Minibinder design against a DUF218 domain-containing protein

The target is a DUF218 domain-containing protein from Candidatus Nealsonbacteria, and the sequence shown may cover just one domain. The binding site is a mostly helical, largely hydrophobic surface with loops and charged residues around it.

Target sequence: MLKKLKLLFECFFNWPFCCSIKPEGKVEDADVIIAPSFGQGKNDPGFSNVDIAGYIFIALMELKNLPLILQWEVESVYSSFLKGLEERPTLHTIKTHHQWWKYLDTYEMLSQAKQIMEQEGWSKPVLVAHSWHLWRAKRVLEKMGINPIIPSGLNIISFDSESTQWWTRNWLFWILREIPARLIHFKRGWI

Starting binder, 63 residues: MSEIELALKIREVAKIYRKARKNKKEVSDEDLEIAEKILEEAKKSKNRYIQALYKIVEFYIKQ

Predicted structure:
């Protein structure tokens, strides 16, 4: 009961603190990288997903042999970087159904990621997500019994003002959709 | 230079700046000069993927 009340308070009254997730854990302890997508371009993955893939490629290069579980928009960019590498990591691609009014994509992606982790025997992921998406993604994983490592520097991942997903275009539009998304996730027991 | 080759070189530049950030004496002035030239080429690239890698090195790794 107290945990649910604290979570509800964090969801709706401590927004500046909830959107600023601190780094947590040691990246070297990870056995997999999980990256949900953020936004989508009209005929391309979108700038946010380029940043996510680039962050993995540059900032997490010490983990070069770790398996990757990428939502398909991130994967499409990351595969372009892989063309230059002789060694290829194990790569799992996740597709979700983009029905934004049902608020399912984050839960669906992370549920599939959990299934892959169970099949492969992985237990300690690095979560790479847009910093404004990070709070809810982290909470979904924690509710599933997974305590992800949060790397530093995720705020370098930008919004895409040209995203076809209007709520991912800027921080204000994100808040407008994130409020009902958190309510629905909380009501369904996903956070 | 192809965009794939440039992406790999930007990755190597990131290694150089991380090393310099930990201990400046372990990185030669020549290595830093080469790294800066590669970053300048990346900065001028019209390829979005290269621009993202440039941004990450310039504004996250070097900081």
């Amino acid at each position: 009961m107290l945990k649910k009340l604290k979570l509800l308070f964090e969801c709706f009254f401590n927004w500046p603190f909830c959107c600023s997730i601190k780094p947590e854990g040691k990246v070297e302890d990870a056995d997999v990288i999980i990256a949900p997508s953020f936004g989508q371009g009209k005929n391309d993955p979108g700038f946010s997903n380029v940043d996510i893939a680039g962050y993995i490629f540059i900032a997490l290069m010490e983990l070069k042999n770790l398996p990757l579980i990428l939502q398909w928009e991130v994967e499409s960019v990351y595969s372009s970087f892989l063309k230059g590498l002789e060694e290829r990591p194990t790569l799992h691609t996740i597709k979700t159904h983009h029905q934004w009014w049902k608020y399912l994509d984050t839960y669906e992606m992370l549920s599939q990621a959990k299934q892959i982790m169970e099949q492969e025997g992985w237990s300690k992921p690095v979560l790479v997500a847009h910093s404004w998406h990070l709070w809810r993604a982290k909470r979904v994983l924690e509710k599933m019994g997974i305590n992800p490592i949060i790397p530093s520097g995720l705020n370098i991942i930008s919004f895409d003002s040209e995203s076809t997903q209007w709520w991912t275009r800027n921080w204000l539009f994100w808040i407008l959709r994130e409020i009902p998304a958190r309510l629905i996730h909380f009501k369904r027991g996903w956070i | 230079m192809s965009e794939i080759e440039l992406a790999l070189k930007i990755r190597e530049v990131a290694k150089i700046y991380r090393k310099a950030r930990k201990n400046k004496k372990e990185v030669s002035d020549e290595d830093l000069e080469i790294a800066e030239k590669i970053l300048e080429e990346a900065k001028k690239s019209k390829n979005r993927y290269i621009q993202a890698l440039y941004k990450i090195v310039e504004f996250y790794i070097k900081q």

Binder helices 1 and 3 meet the target around V50, G54, F57, I58 and F81. All structures and outcomes here are computed rather than measured. Each step is compared with the baseline, meaning the best design so far.

Step 1. A to Y at position 7 replaces a helix 1 alanine that only grazes target F57 and F81. Taken on its own, this replacement is predicted to disfavor binding strongly, and it is dropped. The tyrosine rests against F81, but binder R11 loses target I58, and binder R18 loses its hydrogen bonds to the target backbone at I58 and A59. The rigid ring may keep the rest of the helix from seating.

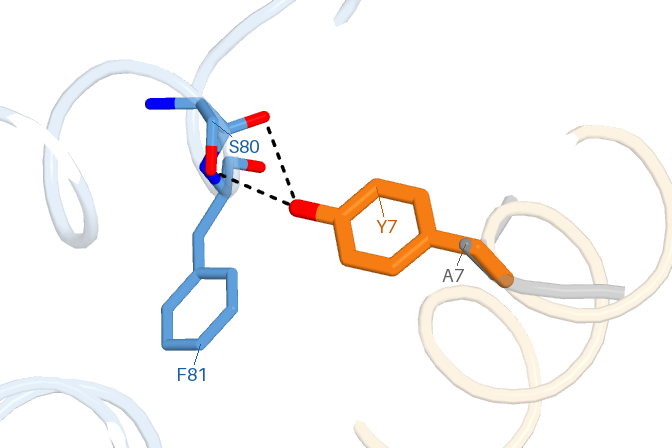
A to Y at position 7 beside target S80 and F81, with the old side chain in gray, the new one in orange and target residues in blue. The close-ups each come from a single predicted structure, whose polar contacts are dashed; only those that persist from model to model count as bonds in the text.

Step 2. A to D at position 7 puts an acid where the alanine brushes target F57 and F81. Computed binding is much lower, and the baseline stands. The aspartate finds no steady partner, the binder shifts, and binder R11 loses its hydrogen bond to the target F57 backbone. A charge is probably costly so near these aromatic rings.

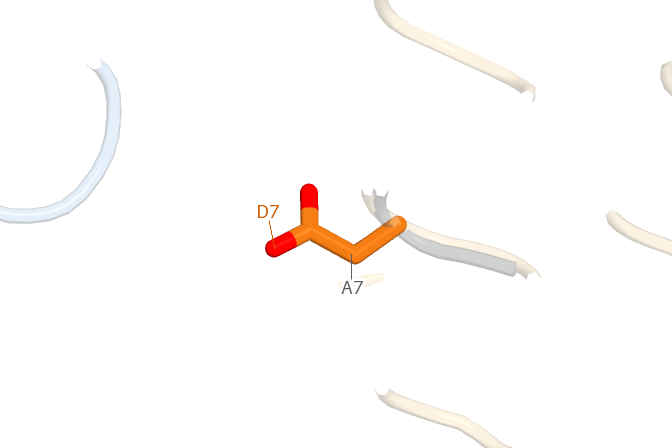
A to D at position 7, with no target residue near enough to be drawn.

Step 3. K to L at position 55 removes a helix 3 lysine that forms a salt bridge with target D51, lies against target I156 and hydrogen bonds to its backbone. The variant shows a large loss of predicted affinity and is set aside. The leucine makes no lasting contact, and the pose shifts. The lysine's polar links, which leucine cannot form, likely help position this baseline.

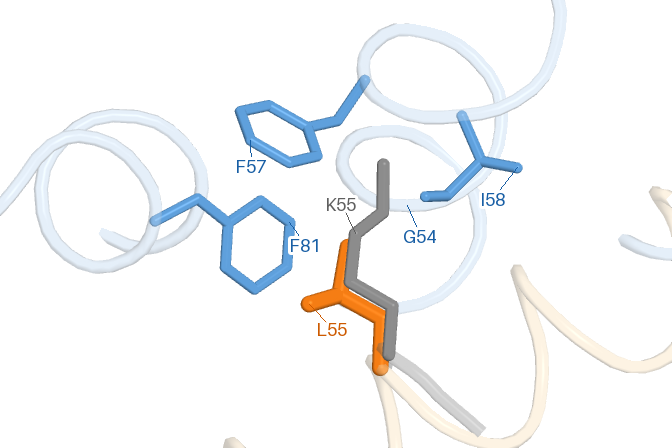
K to L at position 55, with target G54, F57, I58 and F81.

Step 4. A to M at position 7 lengthens the side chain that lightly touches target F57 and F81. With this replacement, the target is expected to be held much more tightly, and the variant becomes the baseline. The methionine settles against F81. Binder R11 gains a salt bridge with target E87, and binder A14 and R18 reach target M61, although R18 gives up a backbone hydrogen bond. Flexible and uncharged, methionine seems to fill the space in a way that tyrosine and aspartate cannot.

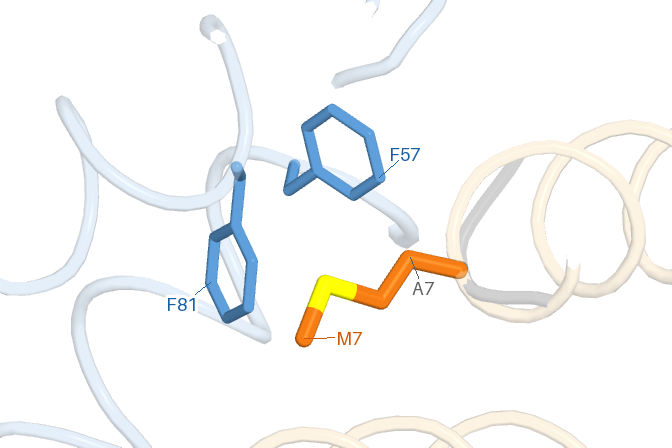
A to M at position 7, with target F57 and F81.

Step 5. This step combines L to S at position 8, R to D at position 48 and Y to Q at position 60. Binder L8 contacts target G84 and L85, and R48 pairs with target D44. Binder Y60 lies on target A59, S152 and G153 and hydrogen bonds to S152. The modelled variant looks like a far worse binder than the baseline and is dropped. The serine keeps only L85, the aspartate meets target F47 without a salt bridge, and the glutamine just skims target I58 and A59. Losing the tyrosine plausibly matters, but its share cannot be separated.

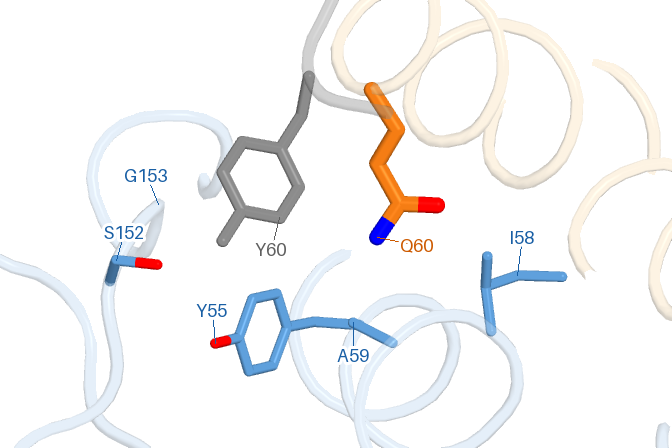
Y to Q at position 60, with target Y55, I58, A59, S152 and G153.

Step 6. The replacements are A to L at position 14, Y to N at position 49 and I to K at position 61. Binder A14 touches target M61, Y49 nests among target V50, V77, S80 and F81, and I61 meets target I58. Introduced together, they are predicted to impair binding severely and are not kept. The leucine still reaches M61. The asparagine hydrogen bonds to S80 and touches F81 but leaves both valines, while the lysine has no stable contact. One new hydrogen bond probably cannot repay the lost hydrophobic burial.

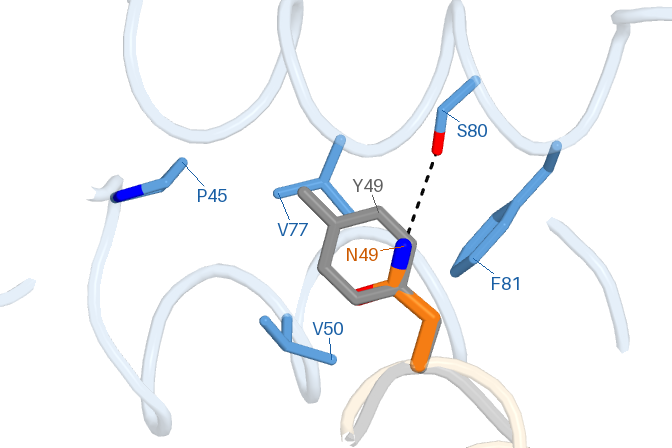
Y to N at position 49, with target P45, V50, V77, S80 and F81.

Step 7. R to Y at position 11 comes with K to R at position 15 and L to T at position 53. Binder R11 lies across target F57, I58 and M61, bonding to the F57 backbone and to E87. Binder K15 touches target M61, and L53 sits among target G54, F57, I58 and F81. Taken together, the replacements appear to disfavor modelled binding heavily, so the baseline stays. The binder takes a different pose, with the tyrosine near target V50, the arginine on F57 and F81, and the threonine hydrogen bonding to target D51. This suggests that the original arrangement has lost important anchors.

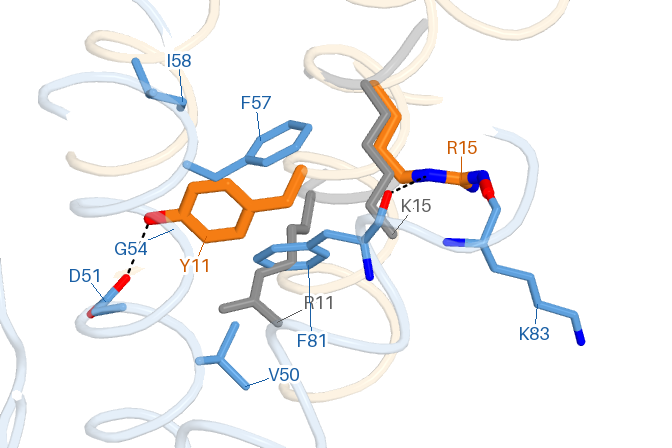
R to Y at position 11 and K to R at position 15, with target residues including V50, D51, F57, F81 and K83.

Step 8. A to S at position 52 adds a hydroxyl to a helix 3 residue resting on target V50. Predicted binding is lower, and the alanine is retained. The serine hydrogen bonds to target D51 in place of the V50 contact, and binder A14 loses target M61. The new bond may not cover the cost of taking the hydroxyl out of water.

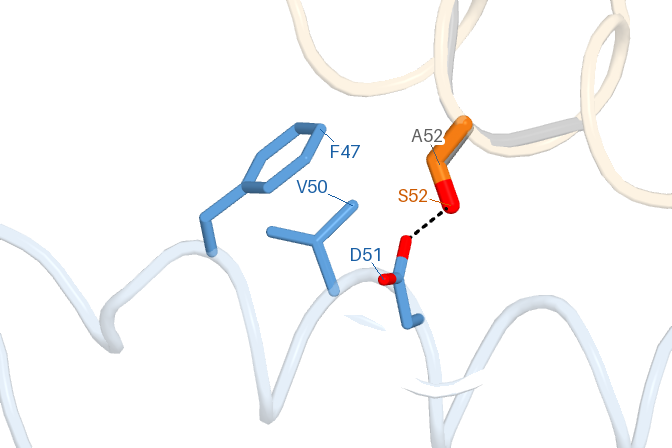
A to S at position 52, with target F47, V50 and D51.

Step 9. This step makes I to Q at position 4, A to Y at position 52 and K to V at position 55. Binder I4 grazes target G84, A52 meets target V50, and K55 engages target D51 and I156. The result is a large loss of predicted affinity, and the variant is dropped. It cannot be placed reliably on the target, so there are no contacts to explain the result. Crowding at position 52 and loss of the lysine's polar links are possible causes.

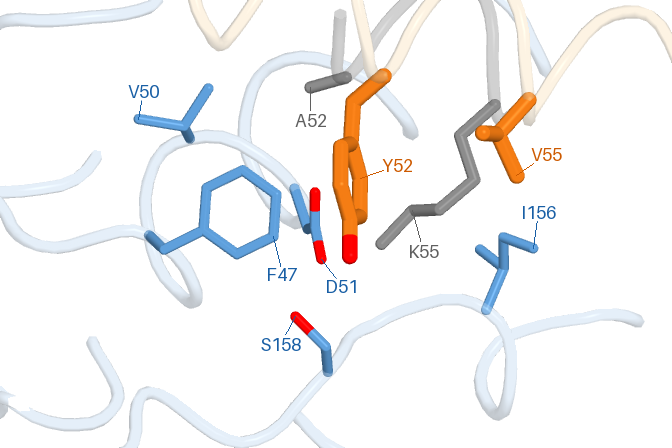
A to Y at position 52 and K to V at position 55, overlaid on the baseline pose with target F47, V50, D51, I156 and S158.

Step 10. I to L at position 4 moves a branch in the side chain that skims target G84 near the start of helix 1. Were it adopted, the target would be expected to be held much more weakly, so isoleucine stays. The leucine contacts target K83 and G84, while binder Y60 loses target A59. These small changes do not explain so large an effect.

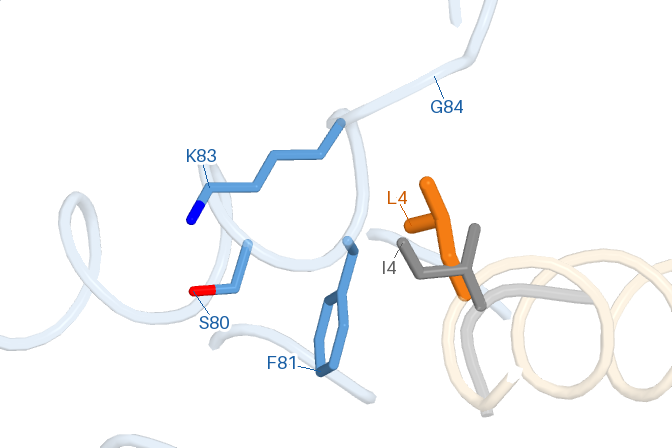
I to L at position 4, with target S80, F81, K83 and G84.

Step 11. The replacements are I to Y at position 4, Y to S at position 49 and K to F at position 55. Binder I4 brushes target G84, Y49 covers target V50, V77, S80 and F81, and K55 links to target D51 and I156. In the prediction, this looks like a much poorer binder than the baseline, and it is set aside. The binder docks differently, with the tyrosine making no steady contact, the serine just reaching target G153 and I156, and the phenylalanine on target F57, I58 and F81. Removing one ring from helix 3 and adding another may redirect it on the hydrophobic patch.

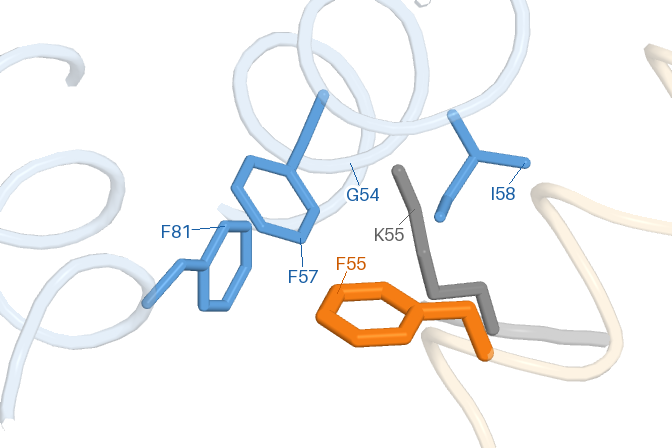
K to F at position 55, with target G54, F57, I58 and F81.

Step 12. L to F at position 8 joins I to M at position 10 and F to L at position 59. Binder L8 rests on target G84 and L85, while I10 and F59 graze target I58 and I156, respectively. When introduced into this binder, they greatly impair computed binding and are not carried forward. The phenylalanine meets target F57 and L85, the methionine stays marginal, and the leucine settles on I156. However, binder R11 loses its salt bridge to target E87, and binder R18 loses target M61. Added bulk may unsettle helix 1.

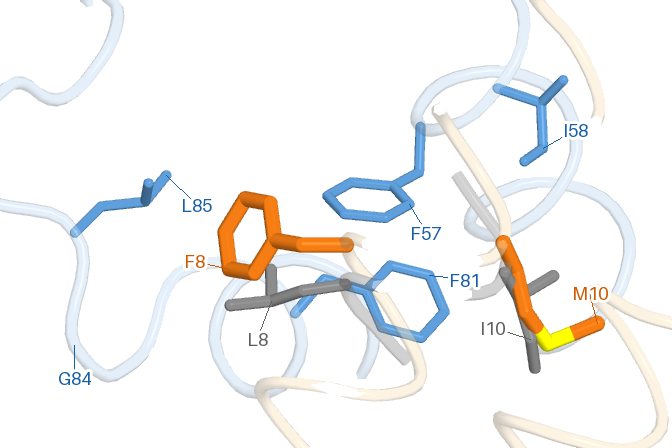
L to F at position 8 and I to M at position 10, with target F57, I58, F81, G84 and L85.

Step 13. This step combines K to P at position 15, R to D at position 18 and R to A at position 48. Binder K15 touches target M61, R18 engages target A59, M61 and E62, and R48 pairs with target D44. Predicted binding is far lower, and the baseline is unchanged. The proline keeps M61, the aspartate has no steady partner, and the alanine only brushes target F47 and V50. The lost salt bridges likely contribute, and proline may also strain the helix.

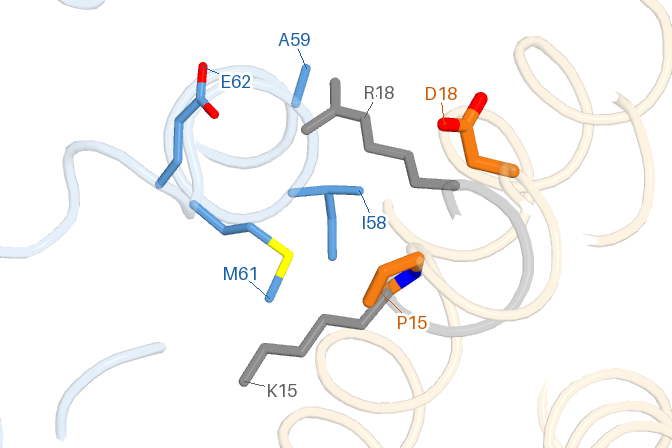
R to D at position 18 and K to P at position 15, with target I58, A59, M61 and E62.

Step 14. The replacements are L to A at position 8, D to E at position 29 and A to G at position 42. Binder L8 lies against target G84 and L85, while the other two sit in helix 2 without steady target contact. The variant shows a gain in predicted affinity and becomes the baseline. The alanine only skims L85, the helix 2 positions remain unengaged, and binder K55 loses its hydrogen bond to target I156. The contacts do not explain the gain, and no single replacement can take the credit.

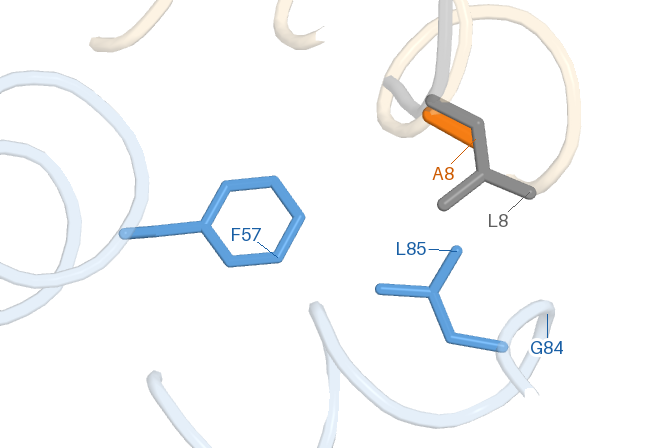
L to A at position 8, with target F57, G84 and L85.

Step 15. E to D at position 3 comes with M to F at position 7 and K to E at position 15. Binder E3 has no steady contact, M7 rests on target F81, and K15 touches target M61 near the like charge of target K64. With these replacements, the target is expected to be held far more weakly, and they are dropped. The phenylalanine keeps F81, but neither acid engages the target. The pose shifts, and binder R18 and Y60 lose hydrogen bonds to the target backbone. As in step 1, a ring at position 7 may fit poorly, though its effect is not isolated here.

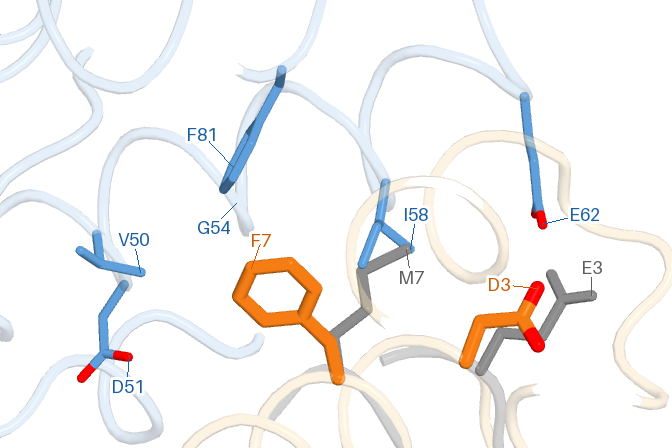
M to F at position 7 and E to D at position 3, with target V50, D51, G54, I58, E62 and F81.

The best design is the one from step 14, carrying A to M at position 7, L to A at position 8, D to E at position 29 and A to G at position 42. It is predicted to bind far better than the starting binder, and its interface is modelled with confidence.

Final sequence: MSEIELMAKIREVAKIYRKARKNKKEVSEEDLEIAEKILEEGKKSKNRYIQALYKIVEFYIKQ

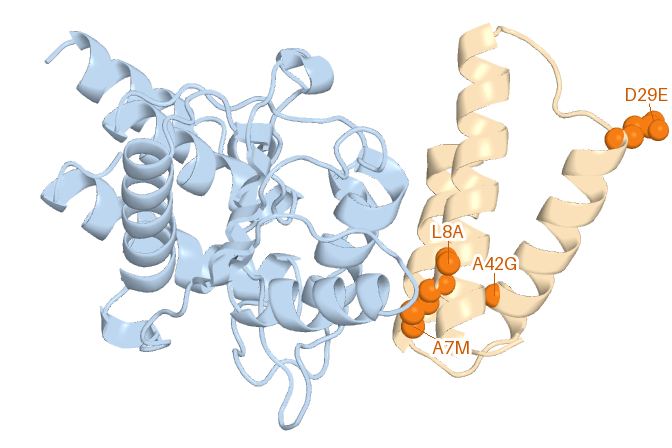
The final complex, with the target in pale blue, the binder in pale orange and side chains that differ from the start as orange spheres.

The predictions favor a binder that covers the target's hydrophobic patch with helix 3. Binder Y49 spans target V50, V77, S80 and F81, while the aliphatic L53, I56, V57 and I61 surround target I58. Binder Y60 adds a ring and hydrogen bonds at the target S152 loop, and at position 52 alanine is preferred to serine. On helix 1, the predictions favor a flexible hydrophobic methionine at position 7 against target F81, isoleucine over leucine at position 4, and arginines at positions 11 and 18 that hydrogen bond to the target backbone. Support for the tyrosines, the arginines and the helix 3 aliphatic residues comes only from contacts and combined replacements.

The predictions argue against an acid or an aromatic ring at position 7, and against trading the hydrophobic face of helix 3 for polar side chains. Lysine is favored over leucine at position 55, although it is not among the final design's steady contacts. A new local contact is not enough, since several variants gain one while losing contacts elsewhere and are predicted to bind worse.